Designing an antibody Fv against acyl-ACP thioesterase

The binder covers a patch of acyl-ACP thioesterase made up of the start of the chain, a short helical stretch and the neighbouring strands. This surface mixes greasy side chains with acidic ones and exposed backbone.

The target sequence, which may be a single domain of the protein, is: MMKWAEVRELYPNKFIKFEVLDYNTIDNKRHVNDIAIIKVINDGKEAMKEFSLCKEGQFVYSTKNEQIAIEVVKYIGIRRSS

The starting Fv has these variable domains: VH: EVQLVQSGAEVKKPGESLKISCKGSGYSFTSYRIGWVRQMPGKGLEWMGIINPSNSDARYSPSFQGQVTISADKSISTAYLQWSSLKASDTAMYYCARYDFDLSAFDFWGQGTLVTVSS VL: DIQMTQSPSSLSASVGDRVTITCRASQSVGSKLNWYQQKPGKAPKLLIYAASKLQSGVPSRFSGSGSGTDFTLTISSLQPEDFATYYCQQDLFTPPTFGQGTKVEVK

The predicted pose of the binder on its target:
């Protein structure tokens, strides 16, 4: 289990499938703190496939994102691109 | 001195419920996650799940999801592992362990609780 | 799940021997690899974390090495209190997974 910043150092320019373990809600956004890595993904096609298979609480993000902030709206599993 | 003290050994019959406990002392209980590890007789270690006592967020290995409940009562620095209906295959030693996020490891372990389930 | 395979499953050794235990992950776990010692009737004890870092209070005769998929625990000069079972564990991917264990027995 690790912080997003550590994951970015280990896996620059990768896609990460993960579970969110801890976050802070500020306004309507969940700022992700702690995660558990499910899978490290090199290829954008595979990342899209893995995103479609996400269960509740699972996400796929690129490590190009300095921070992960998830909109708190009607939906879960919202992807962000840089 | 960090200590995790588990409840005593249990002898149960199939179909009975059980809740075993793990009390932490000598550290800030809500600052560390508590994991549960099963060891079947003569077998290795199996990660069952983990709980953040500060918010009661429990996560499970797929092998144990729906089979047990992990909970905590931070007011008494205690974590729990619970079955609603025991099976003979639940006979094992159960350890709680403190998870250190910076080490990414279990740095302190309880003494274990032996659970025996037989007819 | 990441499979962790230890080798050998058991070994016999004498006090003073150099003992080497290996652990292989089914895919790279970086350096997120721990070693635990378990004596009969006792709880496991953390020896090594982050593949090579010695836990506080663990004797310097224990060392860990490796990264990625191949890891080694070494006991430079086996002592009587070192007869035990040793487990590796990866903690990069959820769920964390243990190796099957290596039993170190008196020769």
């Amino acid at each position: 289990m690790m912080k997003w910043a550590e994951v970015r150092e280990l896996y620059p320019n990768k896609f990460i499938k993960f579970e969110v373990l801890d976050y802070n809600t500020i306004d309507n956004k969940r700022h992700v703190n702690d995660i558990a890595i499910i899978k490290v993904i090199n290829d954008g096609k595979e990342a899209m496939k893995e995103f479609s298979l996400c269960k509740e609480g699972q996400f796929v993000y690129s490590t190009k994102n300095e921070q992960i902030a998830i909109e708190v709206v009607k939906y879960i599993g919202i992807r962000r691109s840089s | 001195e960090v200590q995790l003290v588990q409840s005593g050994a249990e002898v149960k019959k199939p179909g009975e419920s059980l809740k075993i406990s793990c009390k932490g002392s000598g550290y800030s209980f809500t600052s560390y996650r508590i994991g549960w590890v099963r060891q079947m007789p003569g077998k290795g270690l199996e990660w069952m799940g983990i709980i953040n006592p500060s918010n009661s967020d429990a996560r499970y290995s797929p092998s144990f999801q729906g089979q047990v409940t992990i909970s905590a009562d931070k007011s008494i620095s205690t974590a729990y592992l619970q079955w609603s209906s025991l099976k003979a295959s639940d006979t094992a030693m159960y350890y709680c362990a403190r998870y250190d996020f910076d080490l990414s490891a279990f740095d302190f372990w309880g003494q274990g609780t032996l659970v025996t389930v037989s007819s | 799940d990441i499979q962790m395979t230890q080798s050998p499953s058991s070994l016999s050794a004498s006090v003073g021997d150099r003992v080497t235990i290996t652990c292989r992950a089914s895919q790279s776990v970086g350096s997120k690899l721990n070693w635990y010692q378990q004596k009969p009737g006792k709880a496991p004890k953390l020896l090594i974390y982050a593949a090579s870092k010695l836990q506080s209070g663990v004797p310097s005769r224990f060392s860990g090495s490796g990264s990625g998929t191949d890891f080694t625990l070494t006991i430079s000069s086996l002592q009587p209190e070192d007869f035990a079972t040793y487990y590796c564990q990866q903690d990069l991917f959820t769920p964390p997974t243990f190796g099957q264990g290596t039993k170190v027995e008196v020769k």

The structures and binding effects described here, however plausible, are all computed predictions and none is measured. Binder residues are marked VH or VL, unmarked residues belong to the target, and numbering runs sequentially along each chain.

At the outset, VH R33, VH I50, VH Y99 and VH F101 gather around the target's M1, and VH R59 reaches the strand from E19 to L21. VL K32 and VL L92 lie against M2, while VL F93 and VL T94 cover the stretch from A36 to V40. Each trial makes one replacement in the working design, meaning the best design so far, and is compared with it.

1. Is there any binding penalty from VH S54G? None is predicted, and no bonus either. This CDR-H2 serine makes no lasting contact with the target, and neither does the glycine. Losing the small hydroxyl-bearing side chain appears to matter little at a position that takes no direct part in the interface. The working design keeps its serine.

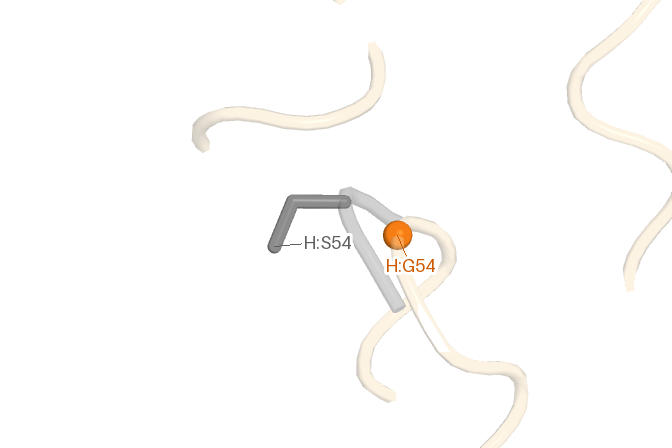
VH S54G is shown with no target residue near enough to draw; in the close-ups, the old side chain is gray, the new one orange and target residues blue. Only one of the repeated predictions is pictured each time, with dashes for its possible hydrogen bonds; some don't hold up in repeat predictions, and the text doesn't count them.

2. What impact does VH F101L have on binding strength? Predicted binding strength decreases. The phenylalanine in CDR-H3 rests against M1, M2, K3 and D34, whereas leucine only grazes M1 and D34. The salt bridge from VH R33 to D34 and the hydrogen bond from VH Y99 to the M1 backbone also disappear. New backbone hydrogen bonds, from VL S28 to Y11 and from VL D91 to M1, do not make up the difference. Leucine is probably too small to fill the space that the broad, flat ring occupies, and the phenylalanine stays.

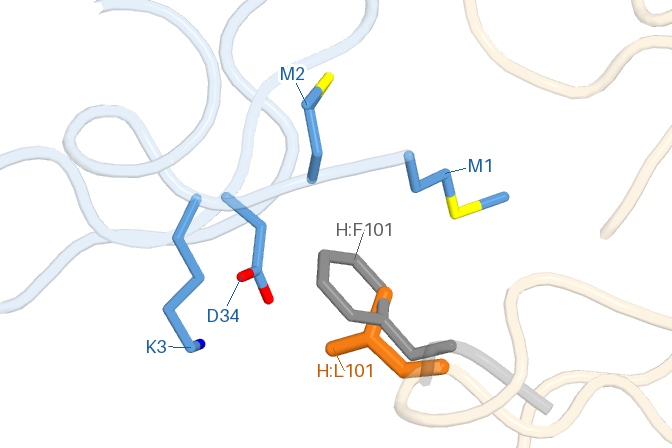
VH F101L is shown with the target's M1, M2, K3 and D34.

3. If VL L92N goes into the binder, is the complex more or less stable? It is modelled as more stable. Leucine at this CDR-L3 position makes nonpolar contact with M2 and Y11. Asparagine gives that up and forms a hydrogen bond to Y11. The two side chains are similar in size, so the gain suggests that a polar partner for the tyrosine is worth more here than extra greasy surface. VL N92 joins the working design.

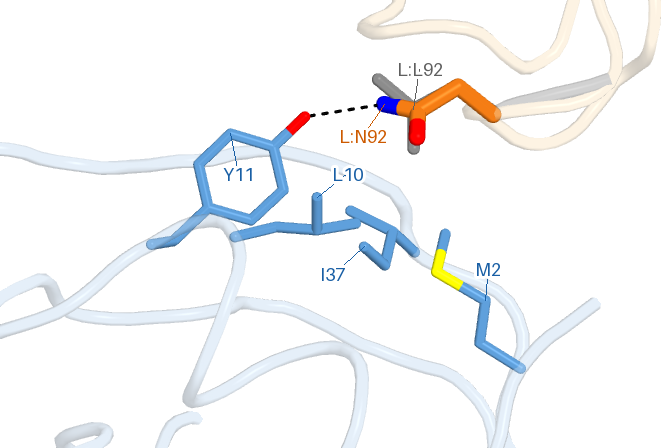
VL L92N is shown with the target's M2, L10, Y11 and I37.

4. If VL D91S is the only difference from the working design, does binding remain the same? No, it is expected to decrease. The aspartate in CDR-L3 just brushes M1, and the serine brushes M1 and M2, while nearby VL F93 picks up contact with I38. These small shifts do not explain the loss. The acid may help to shape the loop or offer a favorable charge near the start of the target chain, though that is conjecture. The aspartate is retained.

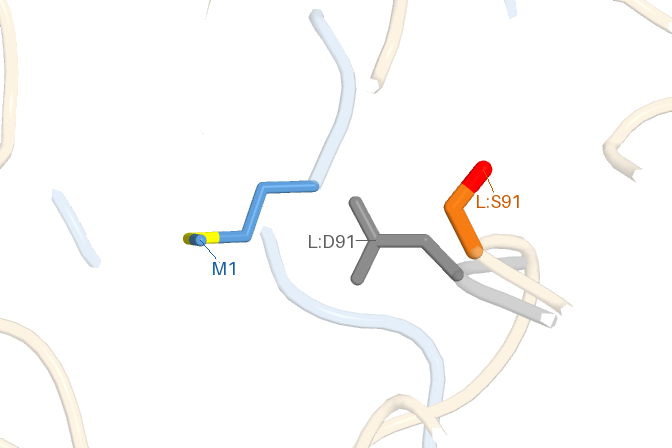
VL D91S is shown with the target's M1.

5. Does VH S104G carry a binding penalty? Yes, the prediction is a penalty. The serine in CDR-H3 has only a glancing contact with M1, and glycine has no lasting contact at all. VL D91 gains a hydrogen bond to the M1 backbone, yet the design still fares worse. The contacts give no clear reason for this, and the working design keeps the serine.

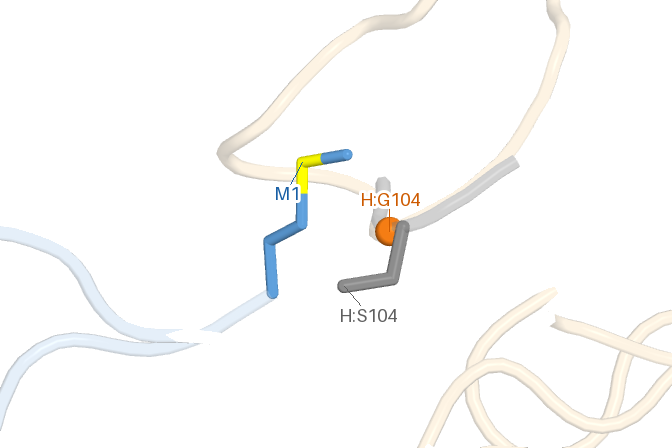
VH S104G is shown with the target's M1.

6. How does VL S28N affect binding strength? Computed binding strength decreases. The CDR-L1 serine sits at the fringe of Y11, and with asparagine the position makes a backbone hydrogen bond to that residue. VH S104 and VL D91 also gain hydrogen bonds to the M1 backbone. The contacts therefore do not account for the result. In general, a polar group has to give up water to bond with a partner, so added hydrogen bonds need not bring a net gain. The replacement is set aside.

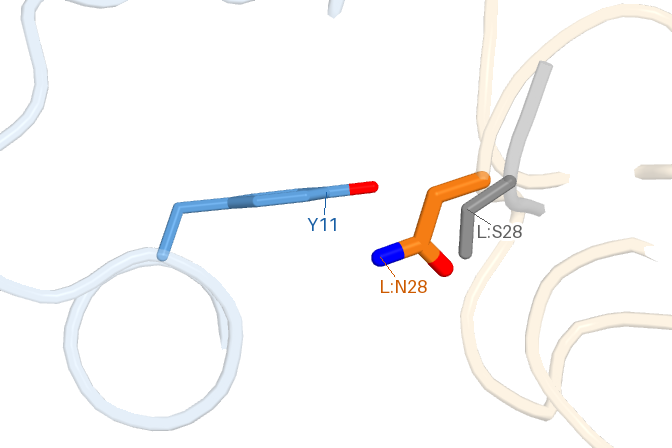
VL S28N is shown with the target's Y11.

7. With VL K32M in the binder, is the complex more or less stable? It is predicted to be far less stable. The lysine in CDR-L1 does double duty, laying its hydrocarbon stem along M2 and forming a salt bridge with E6 on the helix. The methionine variant cannot be placed reliably on the target, so its contacts are unknown. Methionine has a similar length but no charge, which points to the pairing with E6 as the likely missing piece. The lysine stays.

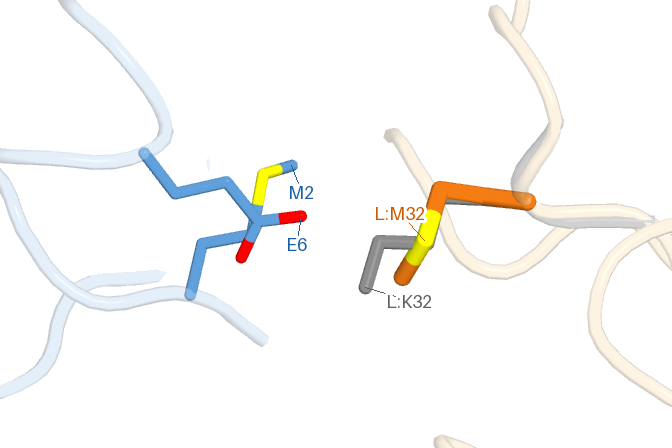
VL K32M is shown with the target's M2 and E6, with the variant overlaid on the earlier design's pose.

8. Is binding unchanged if VL F93L is the sole difference from the working design? No, it decreases in the model. The phenylalanine in CDR-L3 spans I37 and V40, hydrophobic residues on a target strand, while leucine reaches only I37. Both side chains are greasy, so the loss probably reflects reach and shape, with the ring covering more of the patch. The working design keeps the phenylalanine.

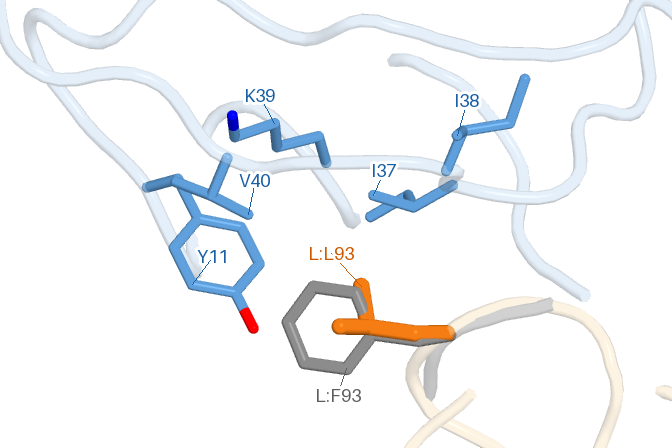
VL F93L is shown with the target's Y11, I37, I38, K39 and V40.

9. Any binding penalty from VH D57M? None; it is a predicted bonus. The aspartate in CDR-H2 hardly meets L21, whereas methionine settles against both L21 and Y23. Elsewhere, VH N55 gains a hydrogen bond to D22 and VL D91 gains one to the M1 backbone, although VH R59 loses its salt bridge with E19. A flexible nonpolar side chain plausibly suits the leucine and tyrosine better, and removing a negative charge near D22 may help too. VH M57 is carried forward alongside VL N92.

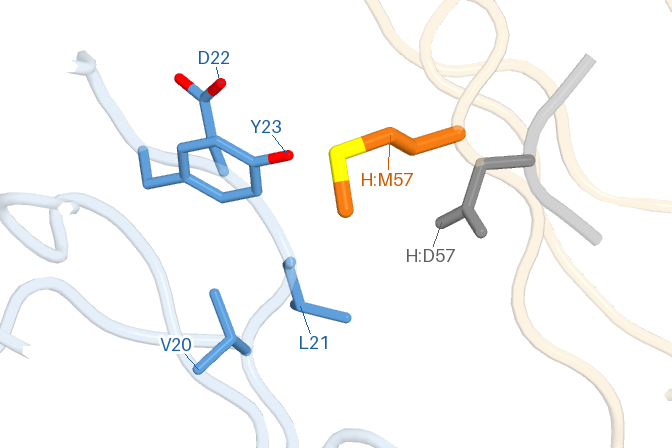
VH D57M is shown with the target's V20, L21, D22 and Y23.

10. What does VH F101Y do to binding strength? Predicted binding strength falls sharply. Tyrosine keeps the ring's contacts with M1, M2, K3 and D34 and adds a hydrogen bond to the K3 backbone, so the contacts alone do not explain the drop. One possibility is that the hydroxyl is costly to bury or crowds a close fit. Taken with the leucine result, this suggests a site that prefers a full aromatic ring without a polar tip. The phenylalanine remains.

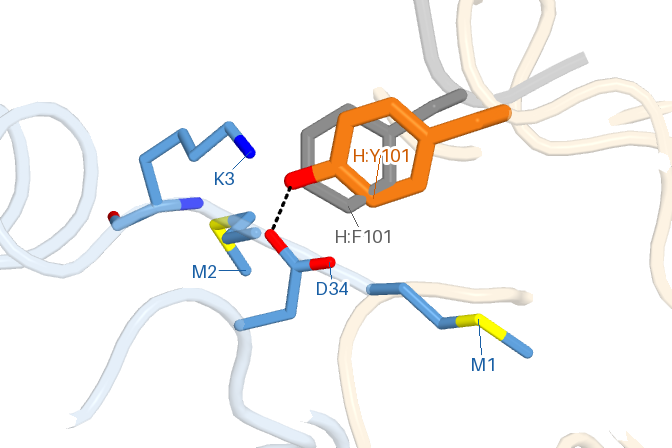
VH F101Y is shown with the target's M1, M2, K3 and D34.

11. Does VH N52M make the complex more or less stable? Less stable, by prediction. The asparagine in CDR-H2 lies lightly against D22, and methionine finds no consistent contact with the target. A short amide is probably a better neighbour for an acid than a long nonpolar chain, and it may also support the loop's shape. What works at VH position 57 does not transfer to this position in the same loop, and the asparagine is kept.

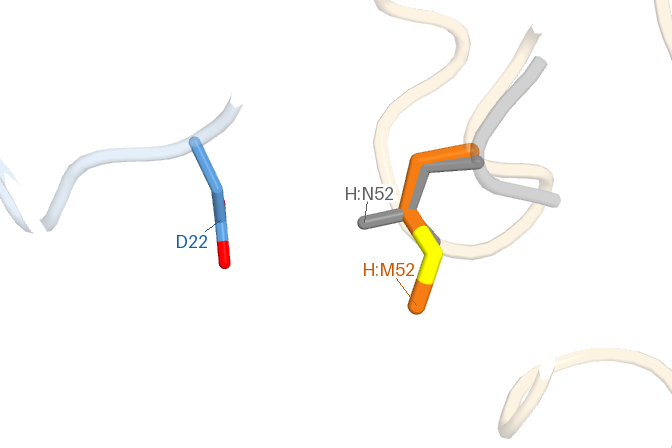
VH N52M is shown with the target's D22.

12. If VH N55S is all that differs from the working design, does binding stay the same? No, a large decrease is predicted. This CDR-H2 asparagine forms a hydrogen bond to D22, while serine makes no lasting contact. VH R33 also loses its contact with M1. Serine can donate a hydrogen bond, but it is shorter and seems unable to reach the acid, which may loosen this side of the interface. The working design holds on to the asparagine.

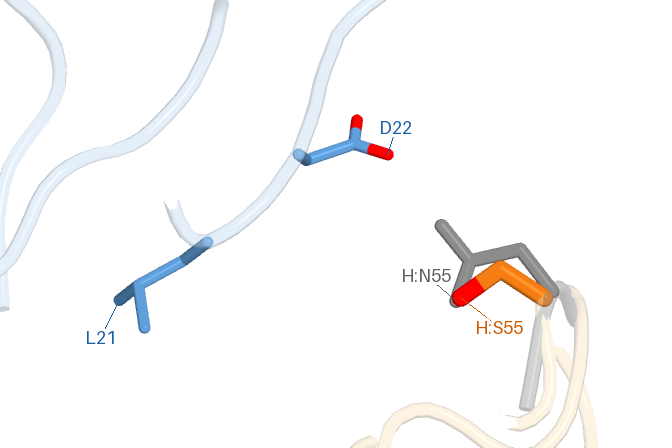
VH N55S is shown with the target's L21 and D22.

13. Is there a binding penalty for VH R33Y? No, the model gives it a bonus. The arginine in CDR-H1 lies against M1 and forms a salt bridge with D34. Tyrosine instead rests against L21 and D34 and makes a hydrogen bond to D34. Next door in CDR-H2, VH N52 gains hydrogen bonds to D22 and the L21 backbone, and VH N55 also bonds to that backbone. The ring seems to provide a surface for L21 while its hydroxyl serves the acid, and it may let CDR-H2 sit more snugly on the strand. VH Y33 enters the working design.

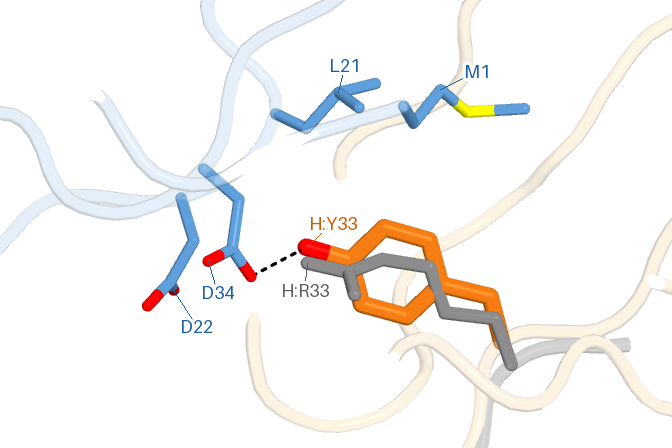
VH R33Y is shown with the target's M1, L21, D22 and D34.

14. What is the impact of VH S104G on binding strength now that VH M57 and VH Y33 are present? Predicted binding strength is essentially unaffected. As before, serine skims M1 and glycine makes no lasting contact. The same replacement carries a penalty in trial 5, so its effect appears to depend on the rest of the design, in a way these contacts do not reveal. With nothing gained, the serine stays.

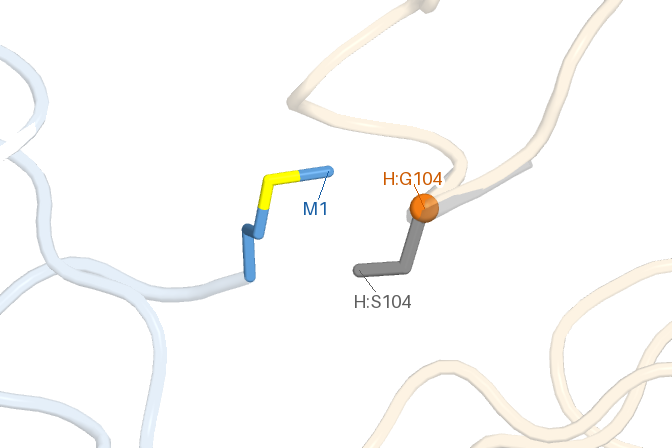
VH S104G is shown with the target's M1.

15. If VH S104E goes into the binder, is the complex more or less stable? It is computed to be far less stable. Serine has only its light contact with M1, and the glutamate variant yields no trustworthy arrangement on the target. Since glycine can be tolerated here, losing the hydroxyl is unlikely to be the whole cause. More probably, a long charged side chain crowds M1 or is repelled by nearby E6. The serine is retained.

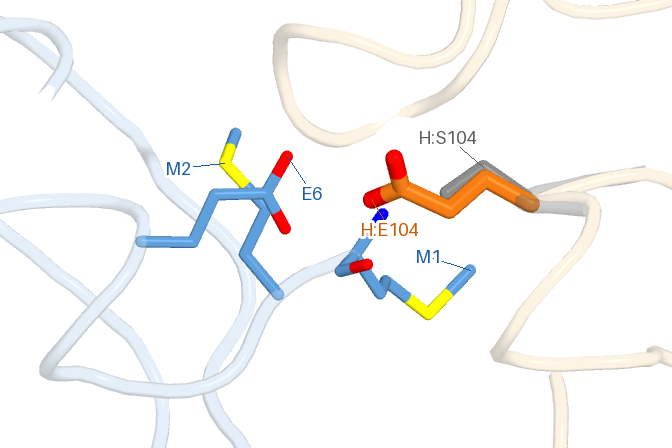
VH S104E is shown with the target's M1, M2 and E6, with the variant overlaid on the earlier design's pose.

The best design overall comes from trial 13 and carries VH R33Y, VH D57M and VL L92N. It is predicted to bind far better than the starting design, and its interface is modelled with confidence.

Its sequences are: VH: EVQLVQSGAEVKKPGESLKISCKGSGYSFTSYYIGWVRQMPGKGLEWMGIINPSNSMARYSPSFQGQVTISADKSISTAYLQWSSLKASDTAMYYCARYDFDLSAFDFWGQGTLVTVSS VL: DIQMTQSPSSLSASVGDRVTITCRASQSVGSKLNWYQQKPGKAPKLLIYAASKLQSGVPSRFSGSGSGTDFTLTISSLQPEDFATYYCQQDNFTPPTFGQGTKVEVK

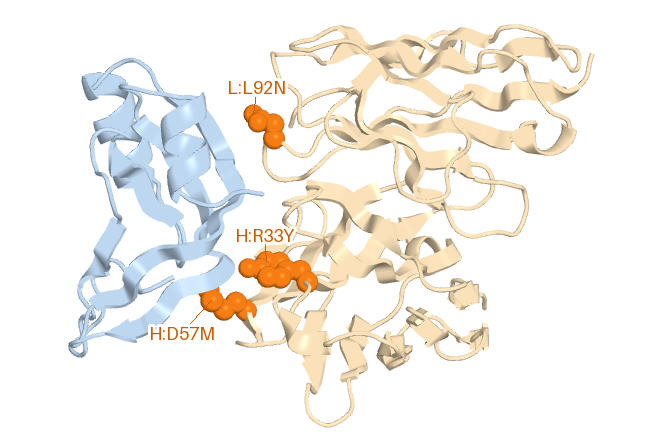
The whole final complex is shown with the target in pale blue, the binder in pale orange and the side chains that differ from the start as orange spheres.

What does this target want from a binder? Around the start of its chain, the predictions favor phenylalanine at VH 101 against M1, M2, K3 and D34, and lysine at VL 32 to lie along M2 and pair with E6. They also favor aspartate at VL 91, which bonds to the M1 backbone in the final model, and a small side chain at VH 104. VH I50 and VH Y99 complete the surroundings of M1, although neither is varied here.

Along the strand from E19 to Y23, the favored arrangement is mixed: nonpolar methionine at VH 57 covers V20, L21 and Y23, asparagines at VH 52 and VH 55 bond to D22 and the L21 backbone, and tyrosine at VH 33 links L21 with D34. From CDR-L3, the predictions favor asparagine at VL 92 for Y11 and an aromatic ring at VL 93 for I37 and V40. VH R59 and VL T94 add backbone hydrogen bonds to V20 and I37 respectively, but are also untested.

The predictions argue against shrinking either phenylalanine to leucine, adding a hydroxyl at VH 101, removing the charge at VL 32 or VL 91, putting glutamate at VH 104 or asparagine at VL 28, and trading the CDR-H2 asparagines for a greasy residue at VH 52 or a shorter one at VH 55. They favor side chains whose size and polarity match the local surface, and an extra hydrogen bond alone is no assurance of stronger predicted binding.